Researcher: The target is a phospholipase/carboxylesterase/thioesterase domain-containing protein from Micrococcaceae.

Target sequence: MHVRWSHEAPRPETDLVVFLHGFGADENDLFPLGNYFDDRFTIASVQAPKQLPQHFGGYCWFPISTTLEANVGDVRTAIVELDDWVQSVADNYRSVSLLGFSQGMAMATSLMRMRPGAYPAVVGLSGFVIESAELNDLFKDEEFTTSNQPLFWGYDPADPIVAADRIQQTGAWLRPRVNLVEKTYHGIGHGVHPQEISQFLEFLNEHV

Starting minibinder: SKELKEAVKELIELYKKGYFKELFSKSPKAEVGLFGIYAQLDFAYIYAQQGDDKRVKAVLRSVAEISKQ

Co-folded model of the target and the binder:
Amino acid sequence: MHVRWSHEAPRPETDLVVFLHGFGADENDLFPLGNYFDDRFTIASVQAPKQLPQHFGGYCWFPISTTLEANVGDVRTAIVELDDWVQSVADNYRSVSLLGFSQGMAMATSLMRMRPGAYPAVVGLSGFVIESAELNDLFKDEEFTTSNQPLFWGYDPADPIVAADRIQQTGAWLRPRVNLVEKTYHGIGHGVHPQEISQFLEFLNEHV
Amino acid sequence: SKELKEAVKELIELYKKGYFKELFSKSPKAEVGLFGIYAQLDFAYIYAQQGDDKRVKAVLRSVAEISKQ
């Protein structure tokens, strides 16, 4: 994995937050959000492994259609590869939490489902969840639901990328399964609101 | 449409040249607006290639609204 770190050397007494960018971006897109985090956090911004040939050097976790449909094999490969990397660094830090934007939220929620209790907090921004029975062997959804894991989910209901029906589907999936802090923001579309930053930091401080 | 496809390509080039970064540099809250623009432009390009002008226009309106802040 190619990773941009806030601090070049491991800081074992800090809490790691792993940043997962959206489709067609890279490890530099979310990295400036790290400037809002207290020094007790270490930031790792991961470049997704698949370079997009049609985009200006951007990367993705898995290819998606305009309706956010994906090949199950591609999704499986992406989840397993990211999980392997996270586990390879997790012992260097006091805890590991995740922050995912768009497709990166789909990745973050998938990691939560693989390892219930591994992540004290997860932040999802303008994203969605992956629902596929063919991936159920990777996930521990019964244990995940019972553990009621903390998740912050922030989005604009008018998001032009994650359409209203996908937002409704994501909400219906999450609400019975996680300890959800659900926030709506207006005027950001497929973006991040300034107020959202202070609110997900409050959430992280509560759970991490 | 060809016109929307070309408009999206031009906006992506402006993003790569730092136009949005320069536009938002005057306000700490405006800098947050950058985090969604590249992803939105990438999707708009895909929609434009598929002829989905309705979705292209929705994305461009979102980018324009963010840019006015």
């Amino acid at each position: 994995m190619h990773v941009r770190w806030s601090h070049e050397a491991p800081r074992p007494e800090t809490d790691l937050v792993v940043f997962l960018h959206g489709f067609g971006a890279d490890e530099n897109d979310l990295f400036p959000l790290g400037n809002y985090f207290d020094d007790r956090f270490t930031i790792a911004s991961v470049q997704a492994p698949k370079q997009l040939p049609q985009h200006f050097g951007g990367y993705c976790w898995f290819p998606i259609s305009t309706t956010l449909e994906a090949n199950v094999g591609d999704v499986r490969t992406a989840i397993v590869e990211l999980d392997d990397w996270v586990q390879s660094v997790a012992d260097n830090y006091r805890s590991v939490s995740l922050l995912g934007f768009s497709q990166g939220m789909a990745m973050a929620t998938s990691l939560m489902r693989m390892r219930p209790g591994a992540y004290p907090a997860v932040v999802g921004l303008s994203g969605f969840v992956i629902e596929s029975a063919e991936l159920n062997d990777l996930f521990k959804d019964e244990e995940f639901t019972t553990s009621n894991q903390p998740l912050f989910w922030g989005y604009d209901p008018a998001d032009p990328i994650v359409a209203a029906d996908r937002i409704q589907q994501t909400g219906a999936w999450l609400r019975p399964r996680v300890n959800l802090v659900e926030k709506t923001y207006h005027g950001i579309g497929h973006g991040v609101h300034p107020q959202e930053i202070s609110q997900f930091l409050e959430f992280l401080n509560e759970h991490v | 449409s060809k016109e929307l496809k070309e408009a999206v390509k031009e906006l992506i080039e402006l993003y790569k040249k730092g136009y949005f970064k320069e536009l938002f540099s005057k306000s700490p809250k405006a800098e947050v607006g950058l985090f969604g623009i590249y992803a939105q432009l990438d999707f708009a390009y895909i929609y434009a290639q598929q002829g989905d002008d309705k979705r292209v226009k929705a994305v461009l309106r979102s980018v324009a609204e963010i840019s006015k802040q």

Modeller: All structures and binding effects here are computed predictions, not experimental measurements.

Researcher: What happens to the binder with glutamate in place of Lys29 and isoleucine in place of Phe35?

Modeller: The modelled interface improves, and this mutant becomes the running best. Glutamate rests against target Pro194 as lysine did. Isoleucine keeps phenylalanine's hydrophobic contacts with target Leu33 and Val192 but leaves Pro32. Binder Pro28 and Tyr38 gain hydrogen bonds to target Tyr36 and Gly57, respectively. Neither mutation can be credited alone.

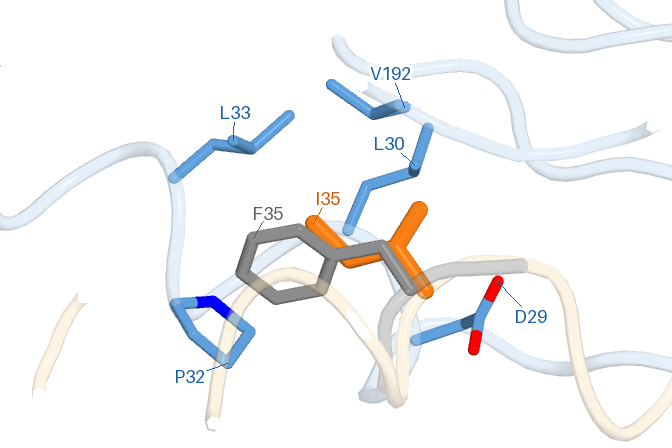
Isoleucine in place of Phe35 near Pro32, Leu33 and Val192, with the old side chain gray, the new one orange and target residues blue. These views use one predicted model apiece and draw its polar contacts as dashes; a bond that most other predictions lack is treated as absent in the text.

Researcher: And isoleucine in place of Phe43?

Modeller: It is expected to hurt. The ring lies against target Phe23, Ile64, Leu68 and Ile161, whereas isoleucine reaches only Phe23 and Ile161, probably underfilling this hydrophobic patch. The hydrogen bonds just gained also disappear.

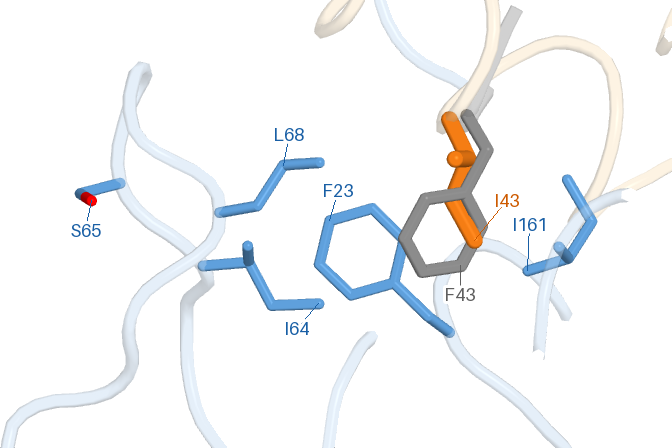
Isoleucine in place of Phe43, with target Phe23, Ile64, Leu68 and Ile161.

Researcher: What about tyrosine in place of Pro28 and histidine in place of Gln69?

Modeller: That mutant is inferior by the score. Tyrosine contacts target Asn35 and Tyr36 but lacks proline's backbone hydrogen bond to Tyr36, and histidine gives up glutamine's bond to the backbone of target Gly187. Either loss could contribute.

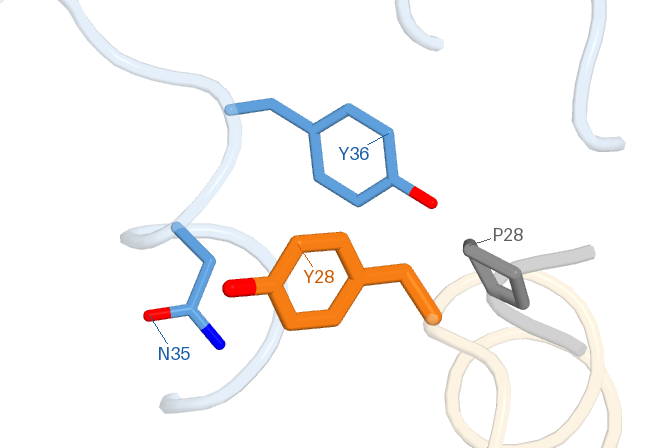
Tyrosine in place of Pro28, beside target Asn35 and Tyr36.

Researcher: Tryptophan in place of Ile35, with threonine in place of Tyr38?

Modeller: The predicted effect is strongly negative, and the binder can no longer be placed reliably. Ile35 had contacted target Leu33 and Val192, while binder Tyr38 met target Ala25 and Gly57. Tryptophan may be too bulky here, but the threonine could also be responsible.

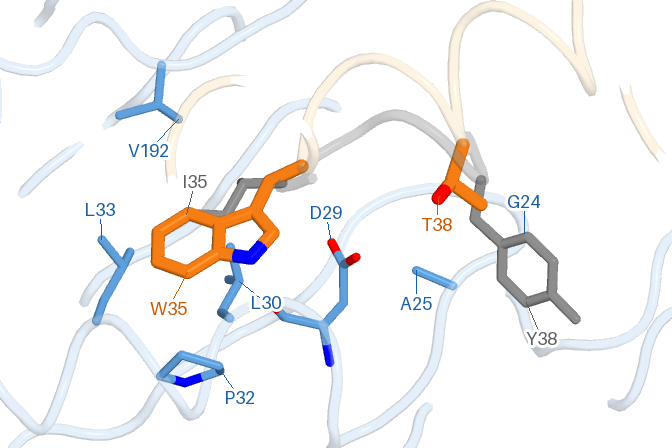
Tryptophan in place of Ile35 and threonine in place of Tyr38, with target Ala25, Leu33 and Val192.

Researcher: How does tyrosine in place of Gly33 fare?

Modeller: It is superior by the score and joins the running best. Glycine had no lasting contact from this spot on helix 3, while tyrosine reaches target Ile188 and Pro194. Binder Ala39 also gains contact with target Phe101. Covering nonpolar surface may help, as may replacing a flexible glycine within a helix.

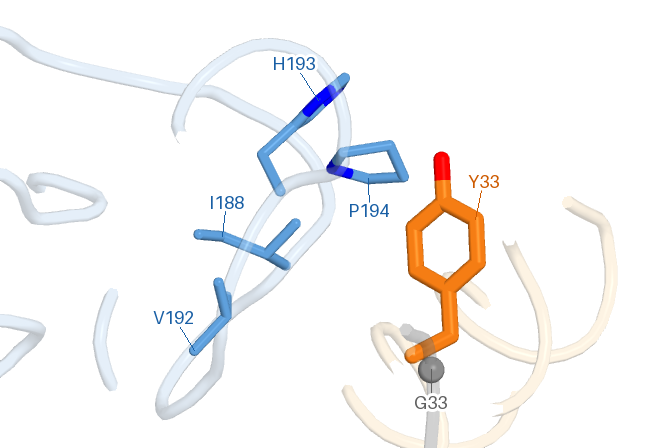
Tyrosine in place of Gly33, near target Ile188 and Pro194.

Researcher: Tyrosine in place of Phe43, plus leucine in place of Tyr45?

Modeller: The predicted effect is about neutral, so neither is kept. Tyr43 retains target Phe23, Ile64 and Ile161, and target Leu68 passes to binder Tyr47. Leucine still lies against target His55 and Phe56 but cannot form tyrosine's hydrogen bond to His55. Most packing survives, which may explain the tie.

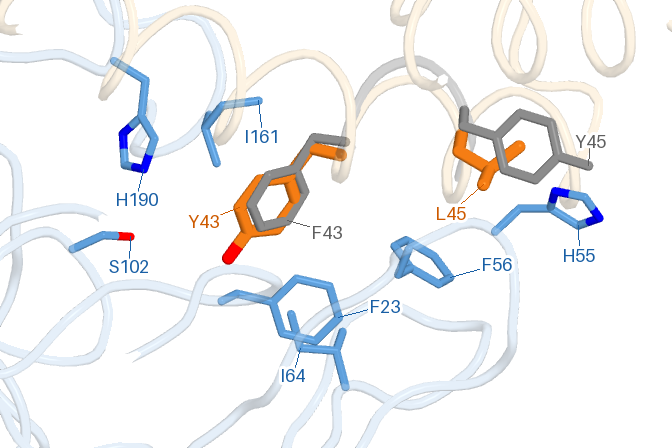
Tyrosine in place of Phe43 and leucine in place of Tyr45, with target Phe23, His55, Phe56 and Ile161.

Researcher: On helix 4, what does tyrosine in place of Ile66 do?

Modeller: The modelled interface deteriorates. Tyrosine keeps the contact with target Ile188, adds Gly191 and hydrogen-bonds to the Val192 backbone, so the contacts don't explain the decline.

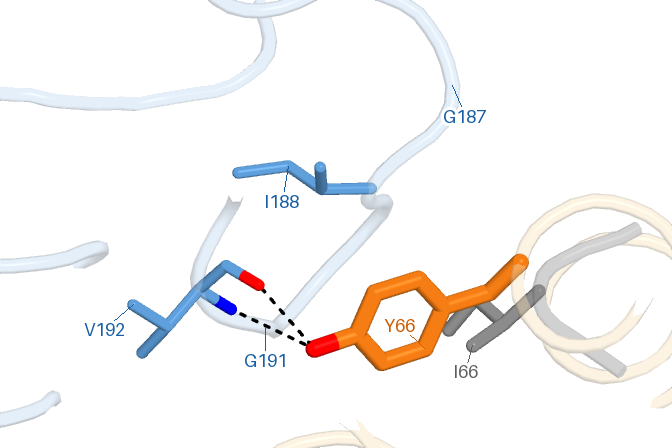
Tyrosine in place of Ile66, with target Ile188, Gly191 and Val192.

Researcher: Asparagine in place of Tyr33 and phenylalanine in place of Tyr47?

Modeller: The mutant is about level by the score, and the running best stands. Asparagine loses target Ile188 and only grazes Pro194, while phenylalanine keeps target Thr66 but loses Ile161. New hydrogen bonds from binder Gly36 and Tyr38 to target Asp29 and Phe56 may compensate.

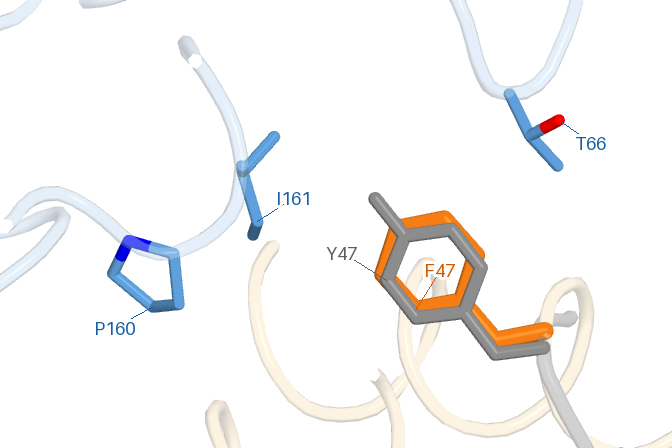
Phenylalanine in place of Tyr47, near target Thr66 and Ile161.

Researcher: What of arginine in place of Gln40?

Modeller: Its predicted effect is negative. Arginine touches target His190, as glutamine did, and adds hydrogen bonds to the Ile188 and His190 backbones. However, binder Ala39, Tyr45 and Ile46 lose contact with target Phe101, His55 and Phe56, respectively. The longer side chain may nudge helix 3 out of position.

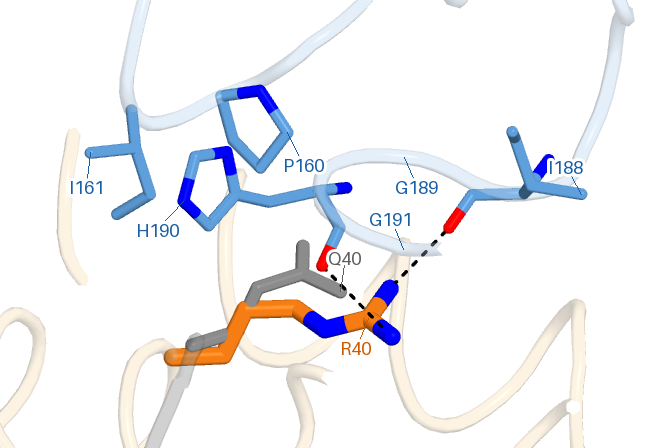
Arginine in place of Gln40, with target Ile188 and His190.

Researcher: And histidine in place of Gly36 together with arginine in place of Gln40?

Modeller: That is expected to hurt greatly, and no dependable binding arrangement emerges. Gly36 had just brushed target His190 and Gly191, with Gln40 also against His190. Since arginine alone costs less, histidine probably adds a clash where there is little room.

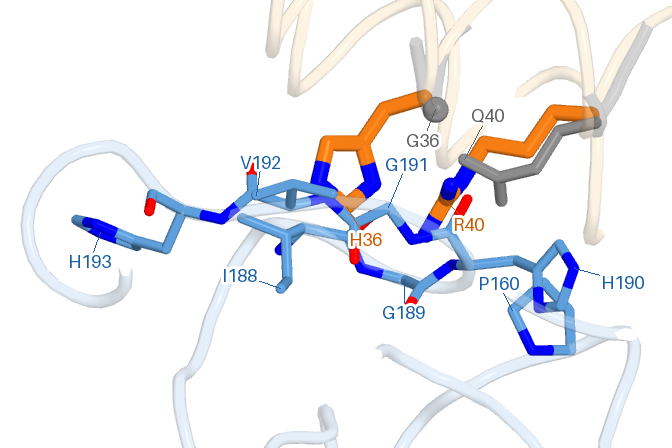
Histidine in place of Gly36 and arginine in place of Gln40, laid onto the earlier design's pose near target His190 and Gly191.

Researcher: Arginine in place of Lys9, with leucine in place of Tyr33?

Modeller: The modelled interface fares about the same, and neither is retained. Position 9 makes no stable target contact either way. Leucine holds target Pro194 without Ile188, suggesting that an aromatic ring is optional here.

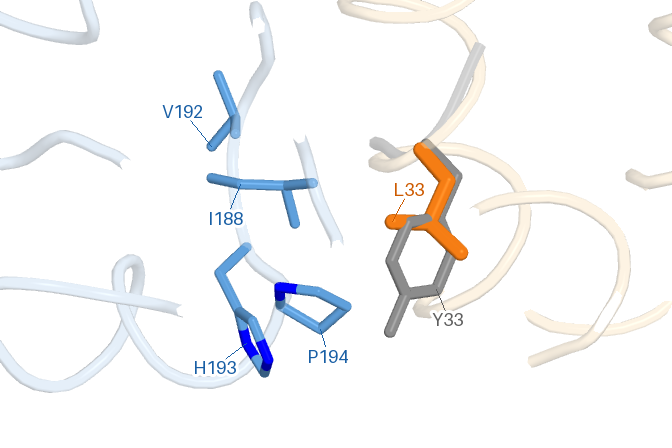
Leucine in place of Tyr33, near target Ile188 and Pro194.

Researcher: Lysine in place of Tyr33, with arginine in place of Gln40?

Modeller: This mutant is inferior by the score. Lysine gives up target Ile188 and Pro194, while arginine again bonds to the Ile188 and His190 backbones and binder Ala39 again leaves target Phe101. Arginine alone is already unfavorable, so lysine's share is unclear.

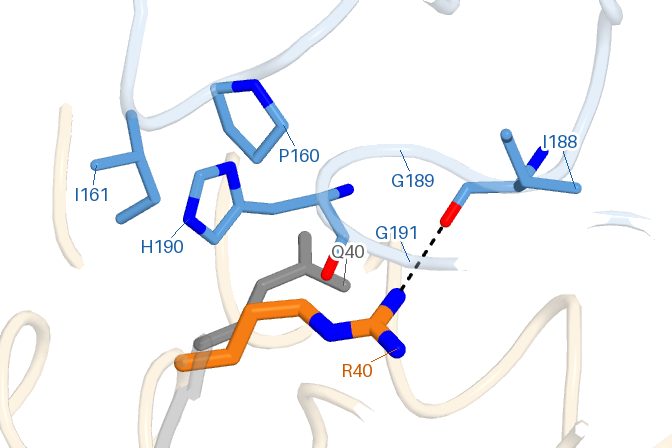
Arginine in place of Gln40, beside target Ile188, Gly189 and His190.

Researcher: How about glutamate in place of Ala39 and tyrosine in place of Gln40?

Modeller: The modelled interface deteriorates. Glutamate trades alanine's contact with target Phe101 for Phe23 and His190, hydrogen-bonding to Ser102 and His190. Tyrosine spreads beyond target His190 to Pro160, Ile161 and Gly189, and bonds to the Ile188 and His190 backbones. Burying a charge or accommodating a ring may cost more than these contacts return.

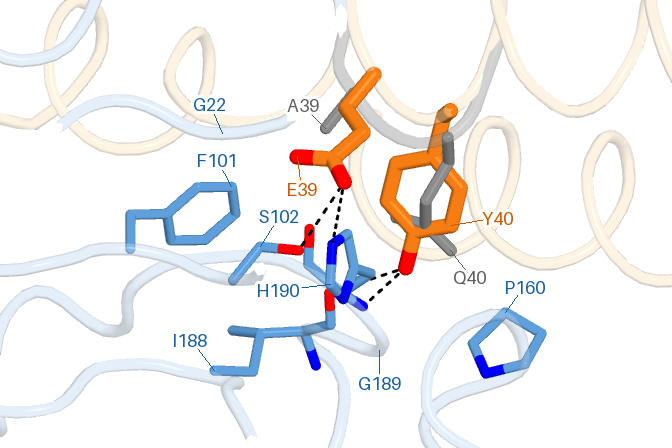
Glutamate in place of Ala39 and tyrosine in place of Gln40, with target Phe101, Ser102, Pro160 and His190.

Researcher: Arginine in place of Ser62?

Modeller: It is far inferior by the score. Both side chains sit against target Pro160, so the contacts leave this unexplained. A long, charged residue may fit poorly between helix 4 and that loop.

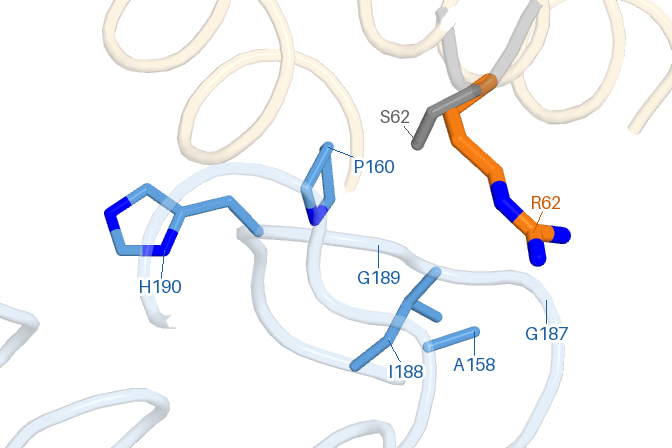
Arginine in place of Ser62, near target Pro160 and Ile188.

Researcher: Arginine in place of Ile12 and lysine in place of Tyr38?

Modeller: The predicted effect is strongly positive, and both enter the running best. Ile12 had no persistent contact, but arginine reaches from helix 1 to hydrogen-bond with the backbone of target Phe56. Tyr38 only skimmed target Asp29, whereas lysine bonds to the Gly24 backbone. Long hydrogen-bond donors plausibly suit the carbonyls of these loops, though their separate contributions are unknown.

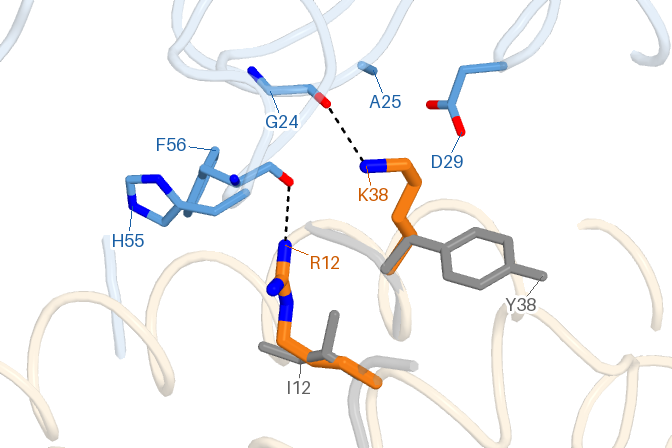
Arginine in place of Ile12 and lysine in place of Tyr38, with target Gly24, Asp29 and Phe56.

Researcher: Lysine in place of Glu29, with isoleucine in place of Phe43?

Modeller: Little change is expected, and the running best stays. Isoleucine again loses target Ile64 and Leu68, while lysine settles against target Tyr36 and Pro194, which glutamate hardly reached. That gain, or the mutations adopted since, may offset isoleucine's earlier cost.

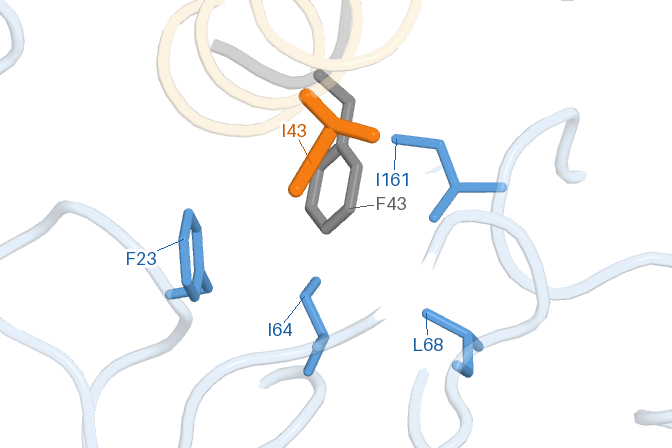
Isoleucine in place of Phe43, among target Phe23, Ile64, Leu68 and Ile161.

Researcher: And serine in place of Gly36?

Modeller: The predicted effect is roughly neutral, so glycine remains. Where glycine lightly touched target His190 and Gly191, serine contacts Gly191 and hydrogen-bonds to the Val192 backbone. Binder Tyr33 and Ile35 lose some hydrophobic contacts, perhaps cancelling the gain.

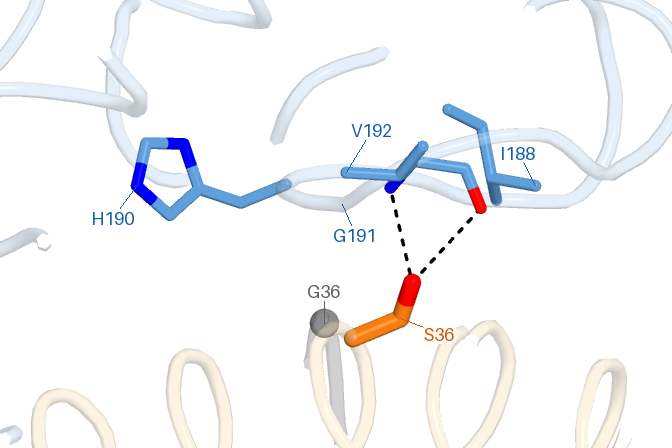
Serine in place of Gly36, near target His190, Gly191 and Val192.

Researcher: Which design is best overall?

Modeller: The one carrying Arg12, Glu29, Tyr33, Ile35 and Lys38. It is far superior to the start by the score, and its interface is predicted with confidence.

Final sequence: SKELKEAVKELRELYKKGYFKELFSKSPEAEVYLIGIKAQLDFAYIYAQQGDDKRVKAVLRSVAEISKQ

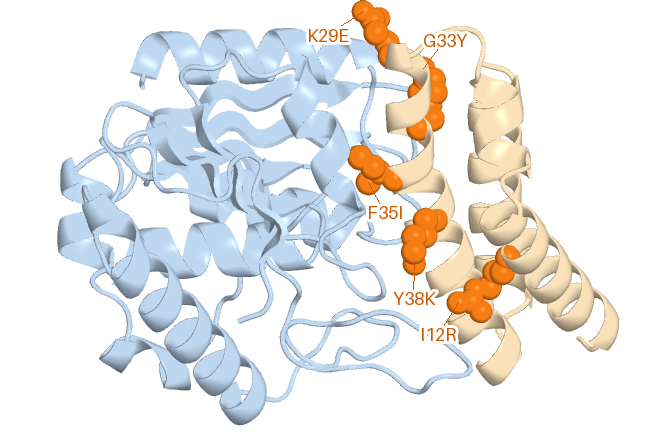
The final complex, with the target pale blue, the binder pale orange and side chains that differ from the start as orange spheres.

Researcher: What does this target want from a binder?

Modeller: The predictions favor a largely hydrophobic face on helix 3: Val32 and Ile35 around target Val192, Ala39 on target Phe101, and Phe43 against target Phe23, Ile64, Leu68 and Ile161. Binder position 33 prefers tyrosine to glycine, though leucine and asparagine hold level in paired mutants. They also favor Arg12 and Lys38 together, donating hydrogen bonds to target loop backbones.

Near target His190, they favor glycine or serine at binder position 36 and glutamine over arginine at 40. On helix 4, they argue against arginine at 62 and tyrosine at 66. Tryptophan at 35, histidine at 36, glutamate at 39 and tyrosine at 40 are suspect, though seen only in pairs. Around the target loop from Ile188 to Val192, extra hydrogen bonds from bulkier side chains bring no predicted benefit.